The starting design is a 94-residue minibinder that lays its second and fifth helices against an oxygen-insensitive NADPH nitroreductase from Clostridiaceae. All structures and binding outcomes described here are computational estimates, and none has been measured.

Target sequence: MNEILKLMNSHTSVRNFKDYPISDETLQELIRAGQSAASSNFIQAYTVIRVNDPEKRKIIAELAGNQSHVEDAPLFLVFVADLERARLSTTLHEEKMVHGQTEAFIISTVDTALMAQNVMLAAESMDLGGVYIGAIRNNPQVVSELLDLPDHTYPLFGMCLGYPDSKNEVKPRLPLEIVLKTDSYQSGNEVELLRNYDETMEAYYEKRTTANRTDNWTRQMARMFSKPLRPHMKDFLESRKLNMR

Starting design: SAELARRFFERIIRSEMVQFLAKRYGSDLYDELRRAYQRHGARSTLEQLAEALLEVVRAKVGPADPKRGPLLIAAFGKALRRGVALTREEAAAE

In silico complex, binder last:
Amino acid sequence: MNEILKLMNSHTSVRNFKDYPISDETLQELIRAGQSAASSNFIQAYTVIRVNDPEKRKIIAELAGNQSHVEDAPLFLVFVADLERARLSTTLHEEKMVHGQTEAFIISTVDTALMAQNVMLAAESMDLGGVYIGAIRNNPQVVSELLDLPDHTYPLFGMCLGYPDSKNEVKPRLPLEIVLKTDSYQSGNEVELLRNYDETMEAYYEKRTTANRTDNWTRQMARMFSKPLRPHMKDFLESRKLNMR
Amino acid sequence: SAELARRFFERIIRSEMVQFLAKRYGSDLYDELRRAYQRHGARSTLEQLAEALLEVVRAKVGPADPKRGPLLIAAFGKALRRGVALTREEAAAE
């Protein structure tokens, strides 16, 4: 297995960082690597905001579920799905953007995620580690107003980066047979495969806790998806001229 | 109009912004905002109502949080201006 595959397979989220700054030069390298990711029709529908203001970081850490690493990480980035640049492009050519399209929302979300994952991989190749902060969408309105985000944008997630002080074990992934299908969506033995994965995850969680608690993947998914997930998101996106049709 | 004021206020009182502020600074913020709406809503432009709501938040948040309060008060002001614009756009589309 080549060095790139070894790096990719070794990913674990890092939430504890050494007190070493990340230089502006390193950040620029990371962003350039992110810009080398594929994007939908070369649209590049993203903007990245580095948040250095400690008071803004405290507010974001709080709304993100009191995650101290949002405040403490050497580098904290907010990845923004961004169609405002496209809107500006239409006005430069005396056209009017058709806004609120679900397809455009998908394009900007995907572009931003592909770009961000290239940033994460590049950072890991440079002995950095990090974690995504999806919980900034607990209150995307506060994040958007705090960072002066315009219409046609939304904060997709944050990212903390730094030199790791500690690393977790790599989490087991779903069986390949569940994830990779050929020619059609086949679900013949899916329940059996999921039960086996639950046993794998139960064993993994038992190693990591001193409490005698048992949990598994399918129970976590059932709890998560049987309740509303951030039900504010639809109205928020519409208020930003996104995902209206 | 009274209907526009009602729509605007419902948008603001149910917003994630007010939810965050109420969680951090006290749930009595909801009643304070409602009282300001009752005093001003029917007699005021949307901009005047927005300013009255902003003053409620400024009075509560500023003294309670000198370091971060100005950021949150400014953020609420932006949310209010956005709410005015959205309320008018929706009414015009009807």

On the binder's second helix, Glu16 and Met17 hydrogen-bond through the backbone to target Asn139 and Gln141, Phe20 rests on target Glu62, Leu63 and Val142, and Arg24 pairs with Glu62. On the fifth helix, Arg68, Leu71 and Leu72 surround target Ile59, Ala75, Lys78 and Arg82 face target Glu145, and Leu86 and Glu89 reach target Ser239 and Lys241. Each step edits the working design, the best so far.

Step 1 changes arginine 68 to lysine and leucine 72 to glutamate, and predicted binding deteriorates relative to the starting design. Lys68 trades the arginine's salt bridge with target Glu55 for one with Glu62. Glu72 still touches target Ile59, but placing a carboxylate against this hydrophobic side chain is probably costly.

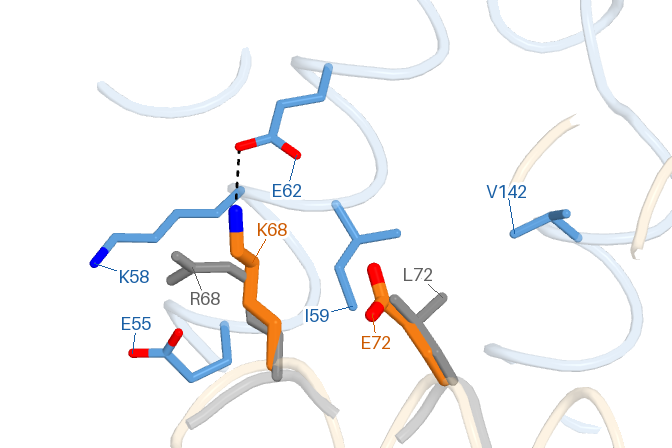
Arginine 68 to lysine and leucine 72 to glutamate near target Glu55, Ile59 and Glu62, with old side chains gray, new ones orange and target residues blue. Each close-up shows one of several predicted models, with close polar atoms joined by dashes; some don't hold up in repeat predictions, and the text doesn't count them.

For step 2, arginine 24 to histidine with lysine 78 to histidine, the computed call is worse. His24 hydrogen-bonds to target Glu62 in place of a salt bridge. His78 lies against target Glu145 and Asp148 but loses the lysine's hydrogen bond to the Glu145 backbone and its salt bridge with Asp148. Short and mostly neutral, histidine seems a weak partner for these acids.

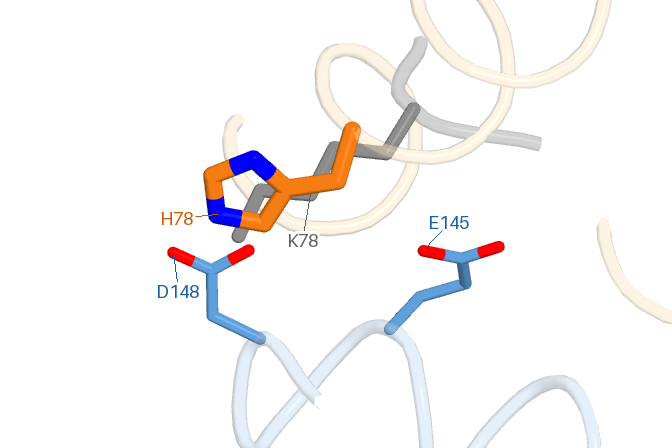
Lysine 78 to histidine beside target Glu145 and Asp148.

Introduced in step 3, arginine 68 to aspartate and leucine 71 to tyrosine produce a large loss in predicted binding. The variant cannot be placed reliably, so only the old contacts offer clues. Aspartate would put a negative charge where arginine paired with target Glu55, and tyrosine may be too bulky for the leucine's place against target Glu55, Lys56 and Ile59.

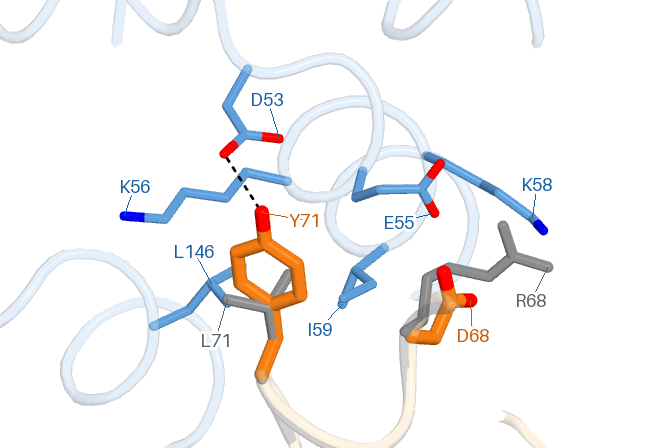
Arginine 68 to aspartate and leucine 71 to tyrosine near target Glu55, Lys56 and Ile59.

Given serine 15 to glutamine and alanine 79 to isoleucine in step 4, binding is expected to diminish. Position 15 only grazes target Gln141 either way, whereas Ile79 makes fuller contact with target Gln141 and Glu145 than alanine did. Binder Glu16 and Met17 meanwhile lose their backbone hydrogen bonds to target Asn139 and Gln141, suggesting that the added bulk displaces the second helix.

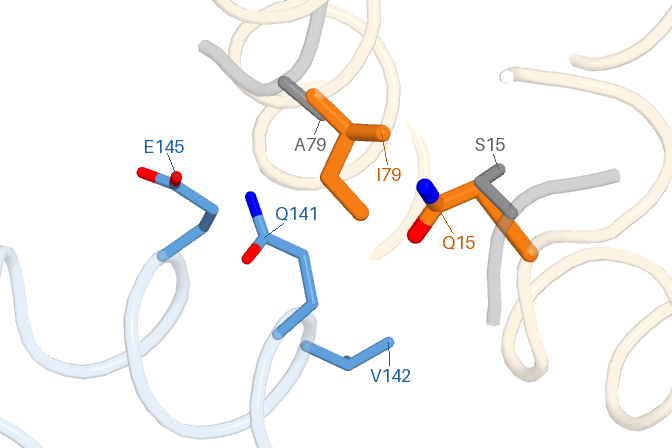
Serine 15 to glutamine and alanine 79 to isoleucine near target Gln141, Val142 and Glu145.

Step 5, arginine 82 to leucine with leucine 86 to isoleucine, is predicted to be strongly unfavorable. No dependable binding arrangement emerges. Arg82 bridged target Glu145 and Asp151, despite the like charge of target Arg240 nearby, and leucine cannot form such salt bridges. The effect of reshaping the side chain that touched target Ser239 cannot be separated out.

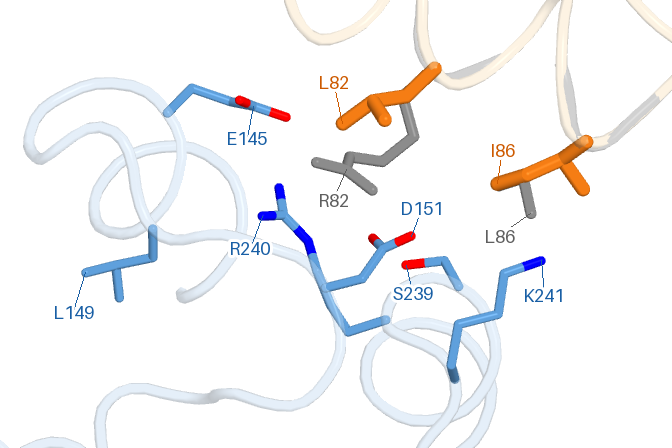
Arginine 82 to leucine and leucine 86 to isoleucine, laid onto the earlier pose near target Glu145, Asp151 and Ser239.

In step 6, the binder carrying arginine 24 to glutamine and arginine 82 to leucine shows a large loss of predicted affinity against the working design. Its placement is again uncertain. The edits remove the charges that paired with target Glu62, Glu145 and Asp151, plausibly loosening both helices at once.

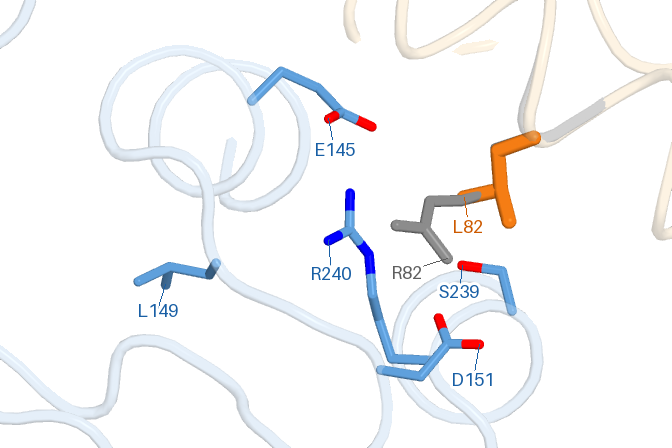
Arginine 82 to leucine, laid onto the earlier pose near target Glu145, Asp151 and Arg240.

Step 7 changes glutamate 32 to leucine and lysine 78 to arginine, and predicted binding improves. Arg78 retains the hydrogen bond to the target Glu145 backbone and the salt bridge with Asp148, and now also lies against Asp148, as its broad guanidinium group allows. Position 32 has no lasting target contact before or after, so Arg78 is the likelier contributor, although neither edit is tested alone. Both enter the working design.

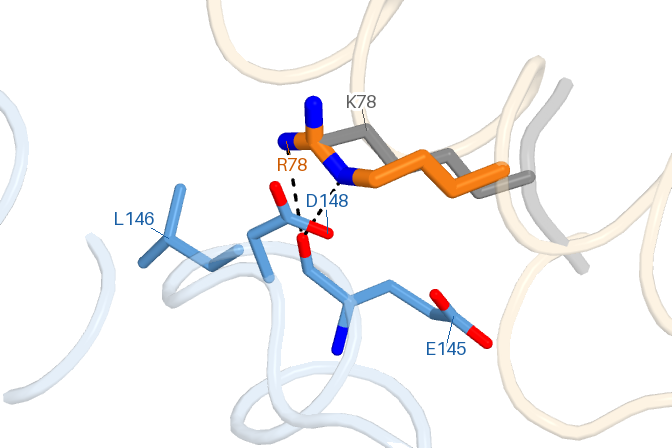
Lysine 78 to arginine beside target Glu145, Leu146 and Asp148.

For step 8, leucine 72 to lysine with arginine 82 to tryptophan, the computed call is much worse. Lys72 stays against target Ile59 and adds a salt bridge with Glu62, while binder Phe20 loses touch with that glutamate. Trp82 rests on target Ser239 and forfeits the bridges to Glu145 and Asp151, a loss the new ion pair apparently cannot offset.

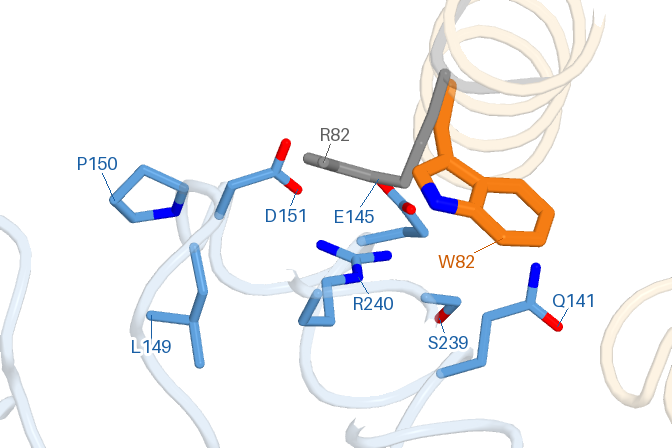
Arginine 82 to tryptophan near target Glu145, Asp151, Ser239 and Arg240.

Introduced in step 9, alanine 75 to isoleucine and glutamate 89 to aspartate produce a large loss in modelled binding. The complex is too uncertain to assign new contacts. Alanine already touched target Glu145, so a branched side chain may not fit, and the shorter aspartate may fall short of the glutamate's partner, target Lys241.

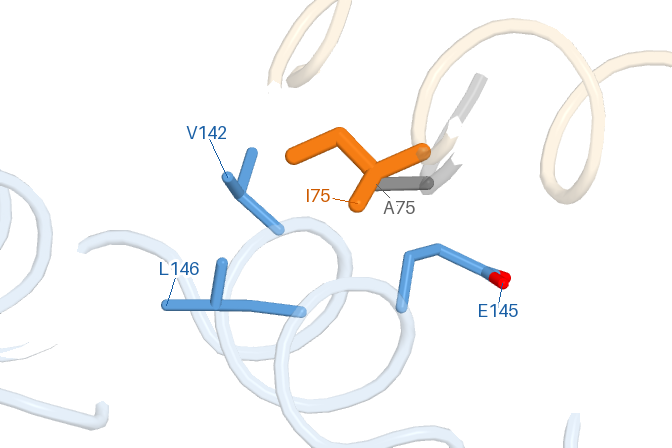
Alanine 75 to isoleucine near target Val142, Glu145 and Leu146.

Given leucine 71 to glycine and alanine 75 to asparagine in step 10, binding is expected to diminish greatly. The binder finds no convincing position on the target. Glycine removes the side chain that covered target Glu55, Lys56 and Ile59 and may destabilize the helix, while asparagine could crowd target Glu145.

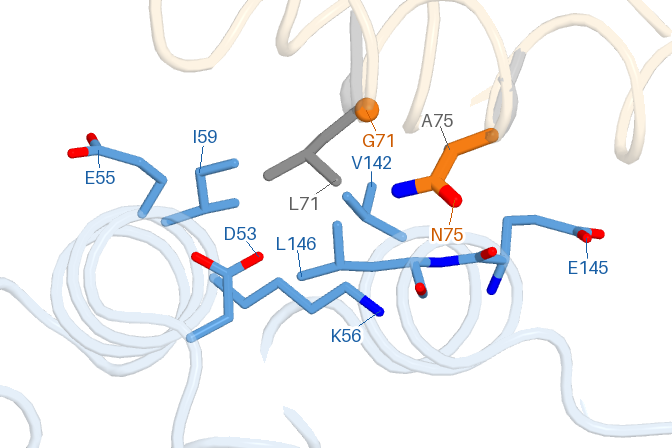
Leucine 71 to glycine and alanine 75 to asparagine, laid onto the earlier pose near target Lys56, Ile59 and Glu145.

Step 11, arginine 82 to alanine with leucine 86 to threonine, is predicted to be strongly unfavorable. Neither smaller residue keeps a consistent hold on the target. The salt bridges to target Glu145 and Asp151 disappear along with the contact at Ser239, which probably leaves this stretch of the fifth helix poorly anchored.

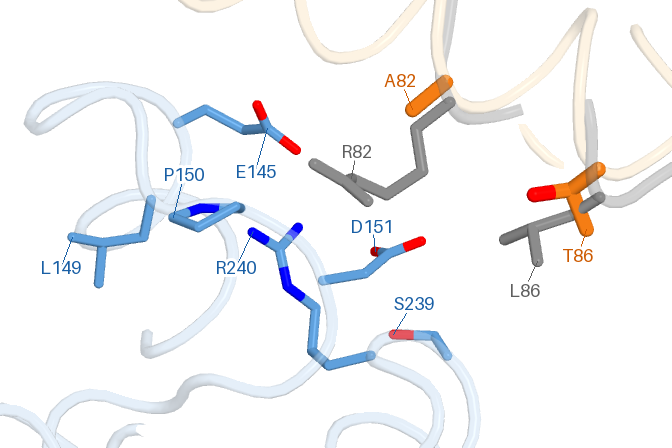
Arginine 82 to alanine and leucine 86 to threonine near target Glu145, Asp151 and Ser239.

In step 12, the binder carrying methionine 17 to glutamine and arginine 24 to glutamate shows a large loss of predicted affinity. Gln17 still touches target Val142 but loses the contact with Glu145 and the backbone hydrogen bond to Gln141. Glu24 turns the salt bridge with target Glu62 into a close approach of like charges, a likely source of repulsion.

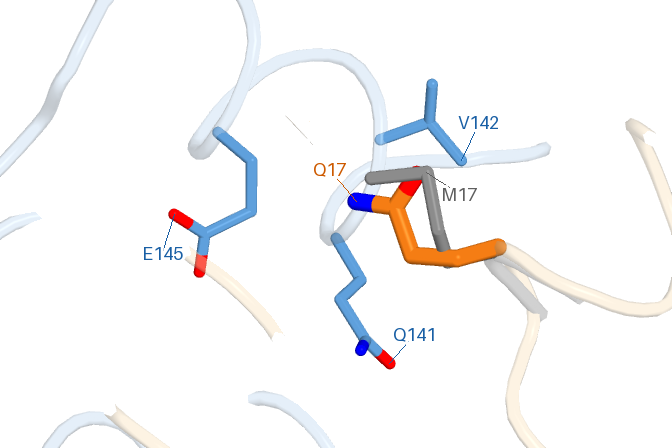
Methionine 17 to glutamine near target Gln141, Val142 and Glu145.

Step 13 changes arginine 24 to methionine and arginine 82 to glutamine, and predicted binding deteriorates sharply. Met24 merely brushes target Glu62, and Gln82 exchanges its predecessor's salt bridges for a hydrogen bond to the target Ser239 backbone. Binder Arg68 also loses its bridge to target Glu55. Long but neutral side chains appear unable to stand in for the charges.

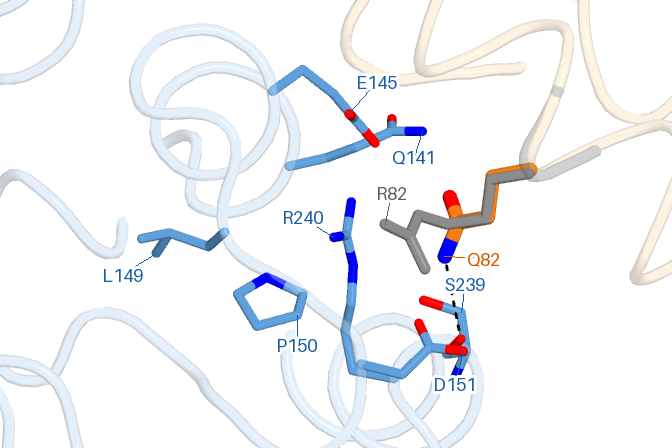
Arginine 82 to glutamine near target Glu145, Asp151 and Ser239.

For step 14, glutamate 16 to glycine with arginine 24 to lysine, the computed call is better. Gly16 gives up contact with target His232, but its backbone now hydrogen-bonds to Asn139 as well as Gln141. Lys24 keeps the salt bridge with target Glu62 and also rests against it, while binder Phe20 gains contact with target Ile59. The second helix may sit more snugly, though the credit cannot be divided. Both edits are carried forward.

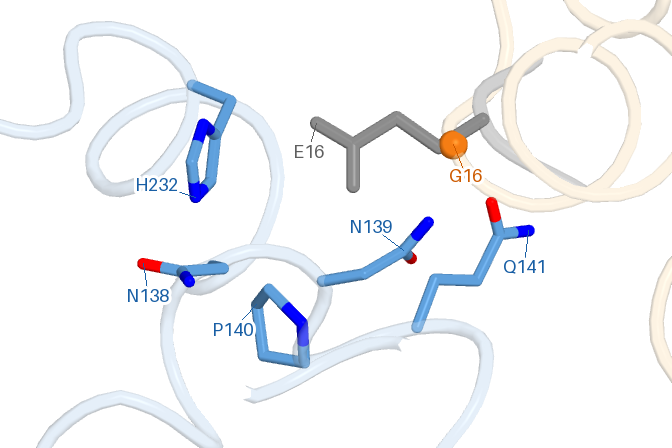
Glutamate 16 to glycine near target Asn139, Gln141 and His232.

Introduced in step 15, glycine 16 to serine and leucine 71 to glycine produce a large loss in predicted binding. The binder docks differently: Ser16 leaves target Asn139 and Gln141 to touch Ile59 and hydrogen-bond to Glu62, and Gly71 only skims target Gln141. Losing the leucine's hold around Ile59 may permit this shift, although serine could also contribute.

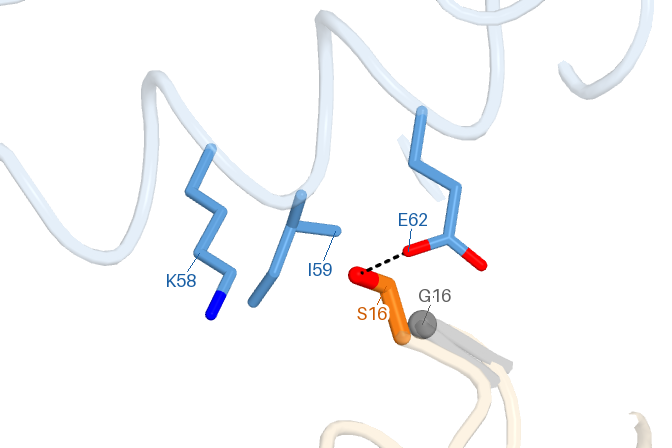
Glycine 16 to serine near target Lys58, Ile59 and Glu62, with the old binder laid onto the new pose.

Given lysine 24 to arginine and leucine 72 to alanine in step 16, binding is expected to diminish greatly. Arg24 preserves the salt bridge with target Glu62, although it and binder Phe20 no longer lie snugly against that residue. Ala72 loses contact with target Ile59. Since earlier working designs accommodated Arg24, the missing leucine is the more likely cause.

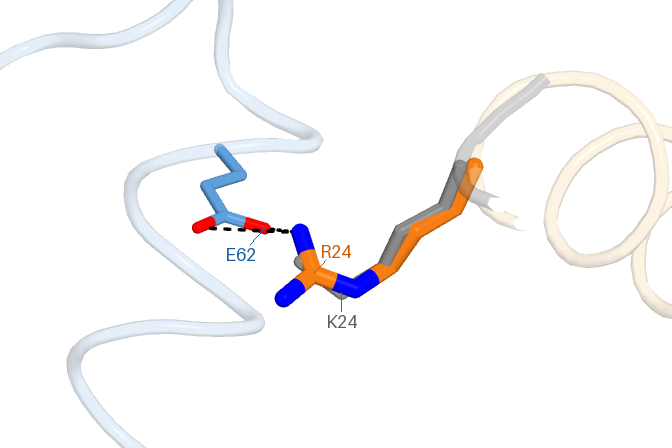
Lysine 24 to arginine beside target Glu62.

Step 17, alanine 75 to serine with alanine 79 to leucine, is predicted to be unfavorable. Both positions still touch target Glu145, and Leu79 also reaches Gln141. The contacts alone do not explain the decline, though crowding would be consistent with the other enlargements tried at these positions.

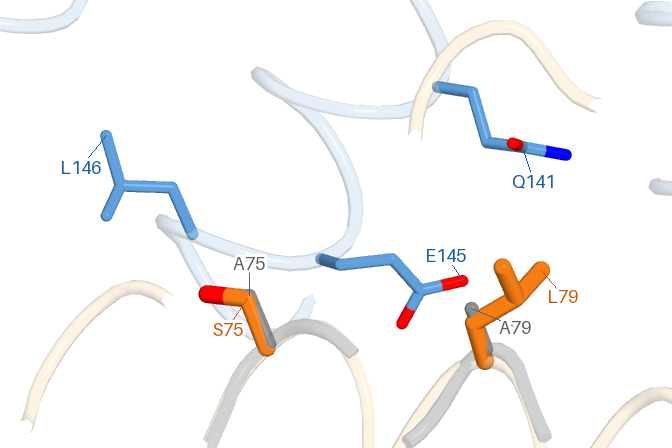
Alanine 75 to serine and alanine 79 to leucine near target Gln141, Glu145 and Leu146.

The best design overall is that of step 14, carrying glutamate 16 to glycine, arginine 24 to lysine, glutamate 32 to leucine and lysine 78 to arginine. Its interface is modelled with confidence, and its predicted binding is far better than that of the starting design.

Final design: SAELARRFFERIIRSGMVQFLAKKYGSDLYDLLRRAYQRHGARSTLEQLAEALLEVVRAKVGPADPKRGPLLIAAFGRALRRGVALTREEAAAE

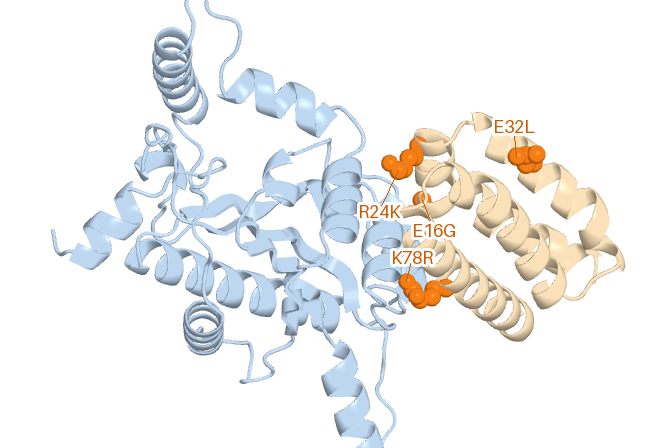
The final complex, with the target pale blue, the binder pale orange and side chains that differ from the start as orange spheres.

Because the edits come in pairs, preferences at single positions remain inferences. The predictions favor a binder that covers a hydrophobic patch and meets the surrounding acids with positive charge. Binder Leu71, Leu72 and Phe20 cover target Ile59, and Phe20 and Met17 reach target Val142. Arg68 pairs with target Glu55, Lys24 with Glu62, and Arg82 with Glu145 and Asp151, while Arg78 lies against Asp148 and hydrogen-bonds to the Glu145 backbone. Small residues are favored where the helices approach closely: Gly16 at target Asn139 and Gln141, and Ala75 and Ala79 at Glu145. Leu86 and Glu89 complete the interface at target Ser239 and Lys241.

The predictions argue against neutral replacements for Arg82, each of which accompanies a large loss, and against removing the positive charge at binder positions 24, 68 or 78. They also disfavor replacing the leucines at 71 and 72 or enlarging the alanines at 75 and 79, even when the new side chain adds a contact.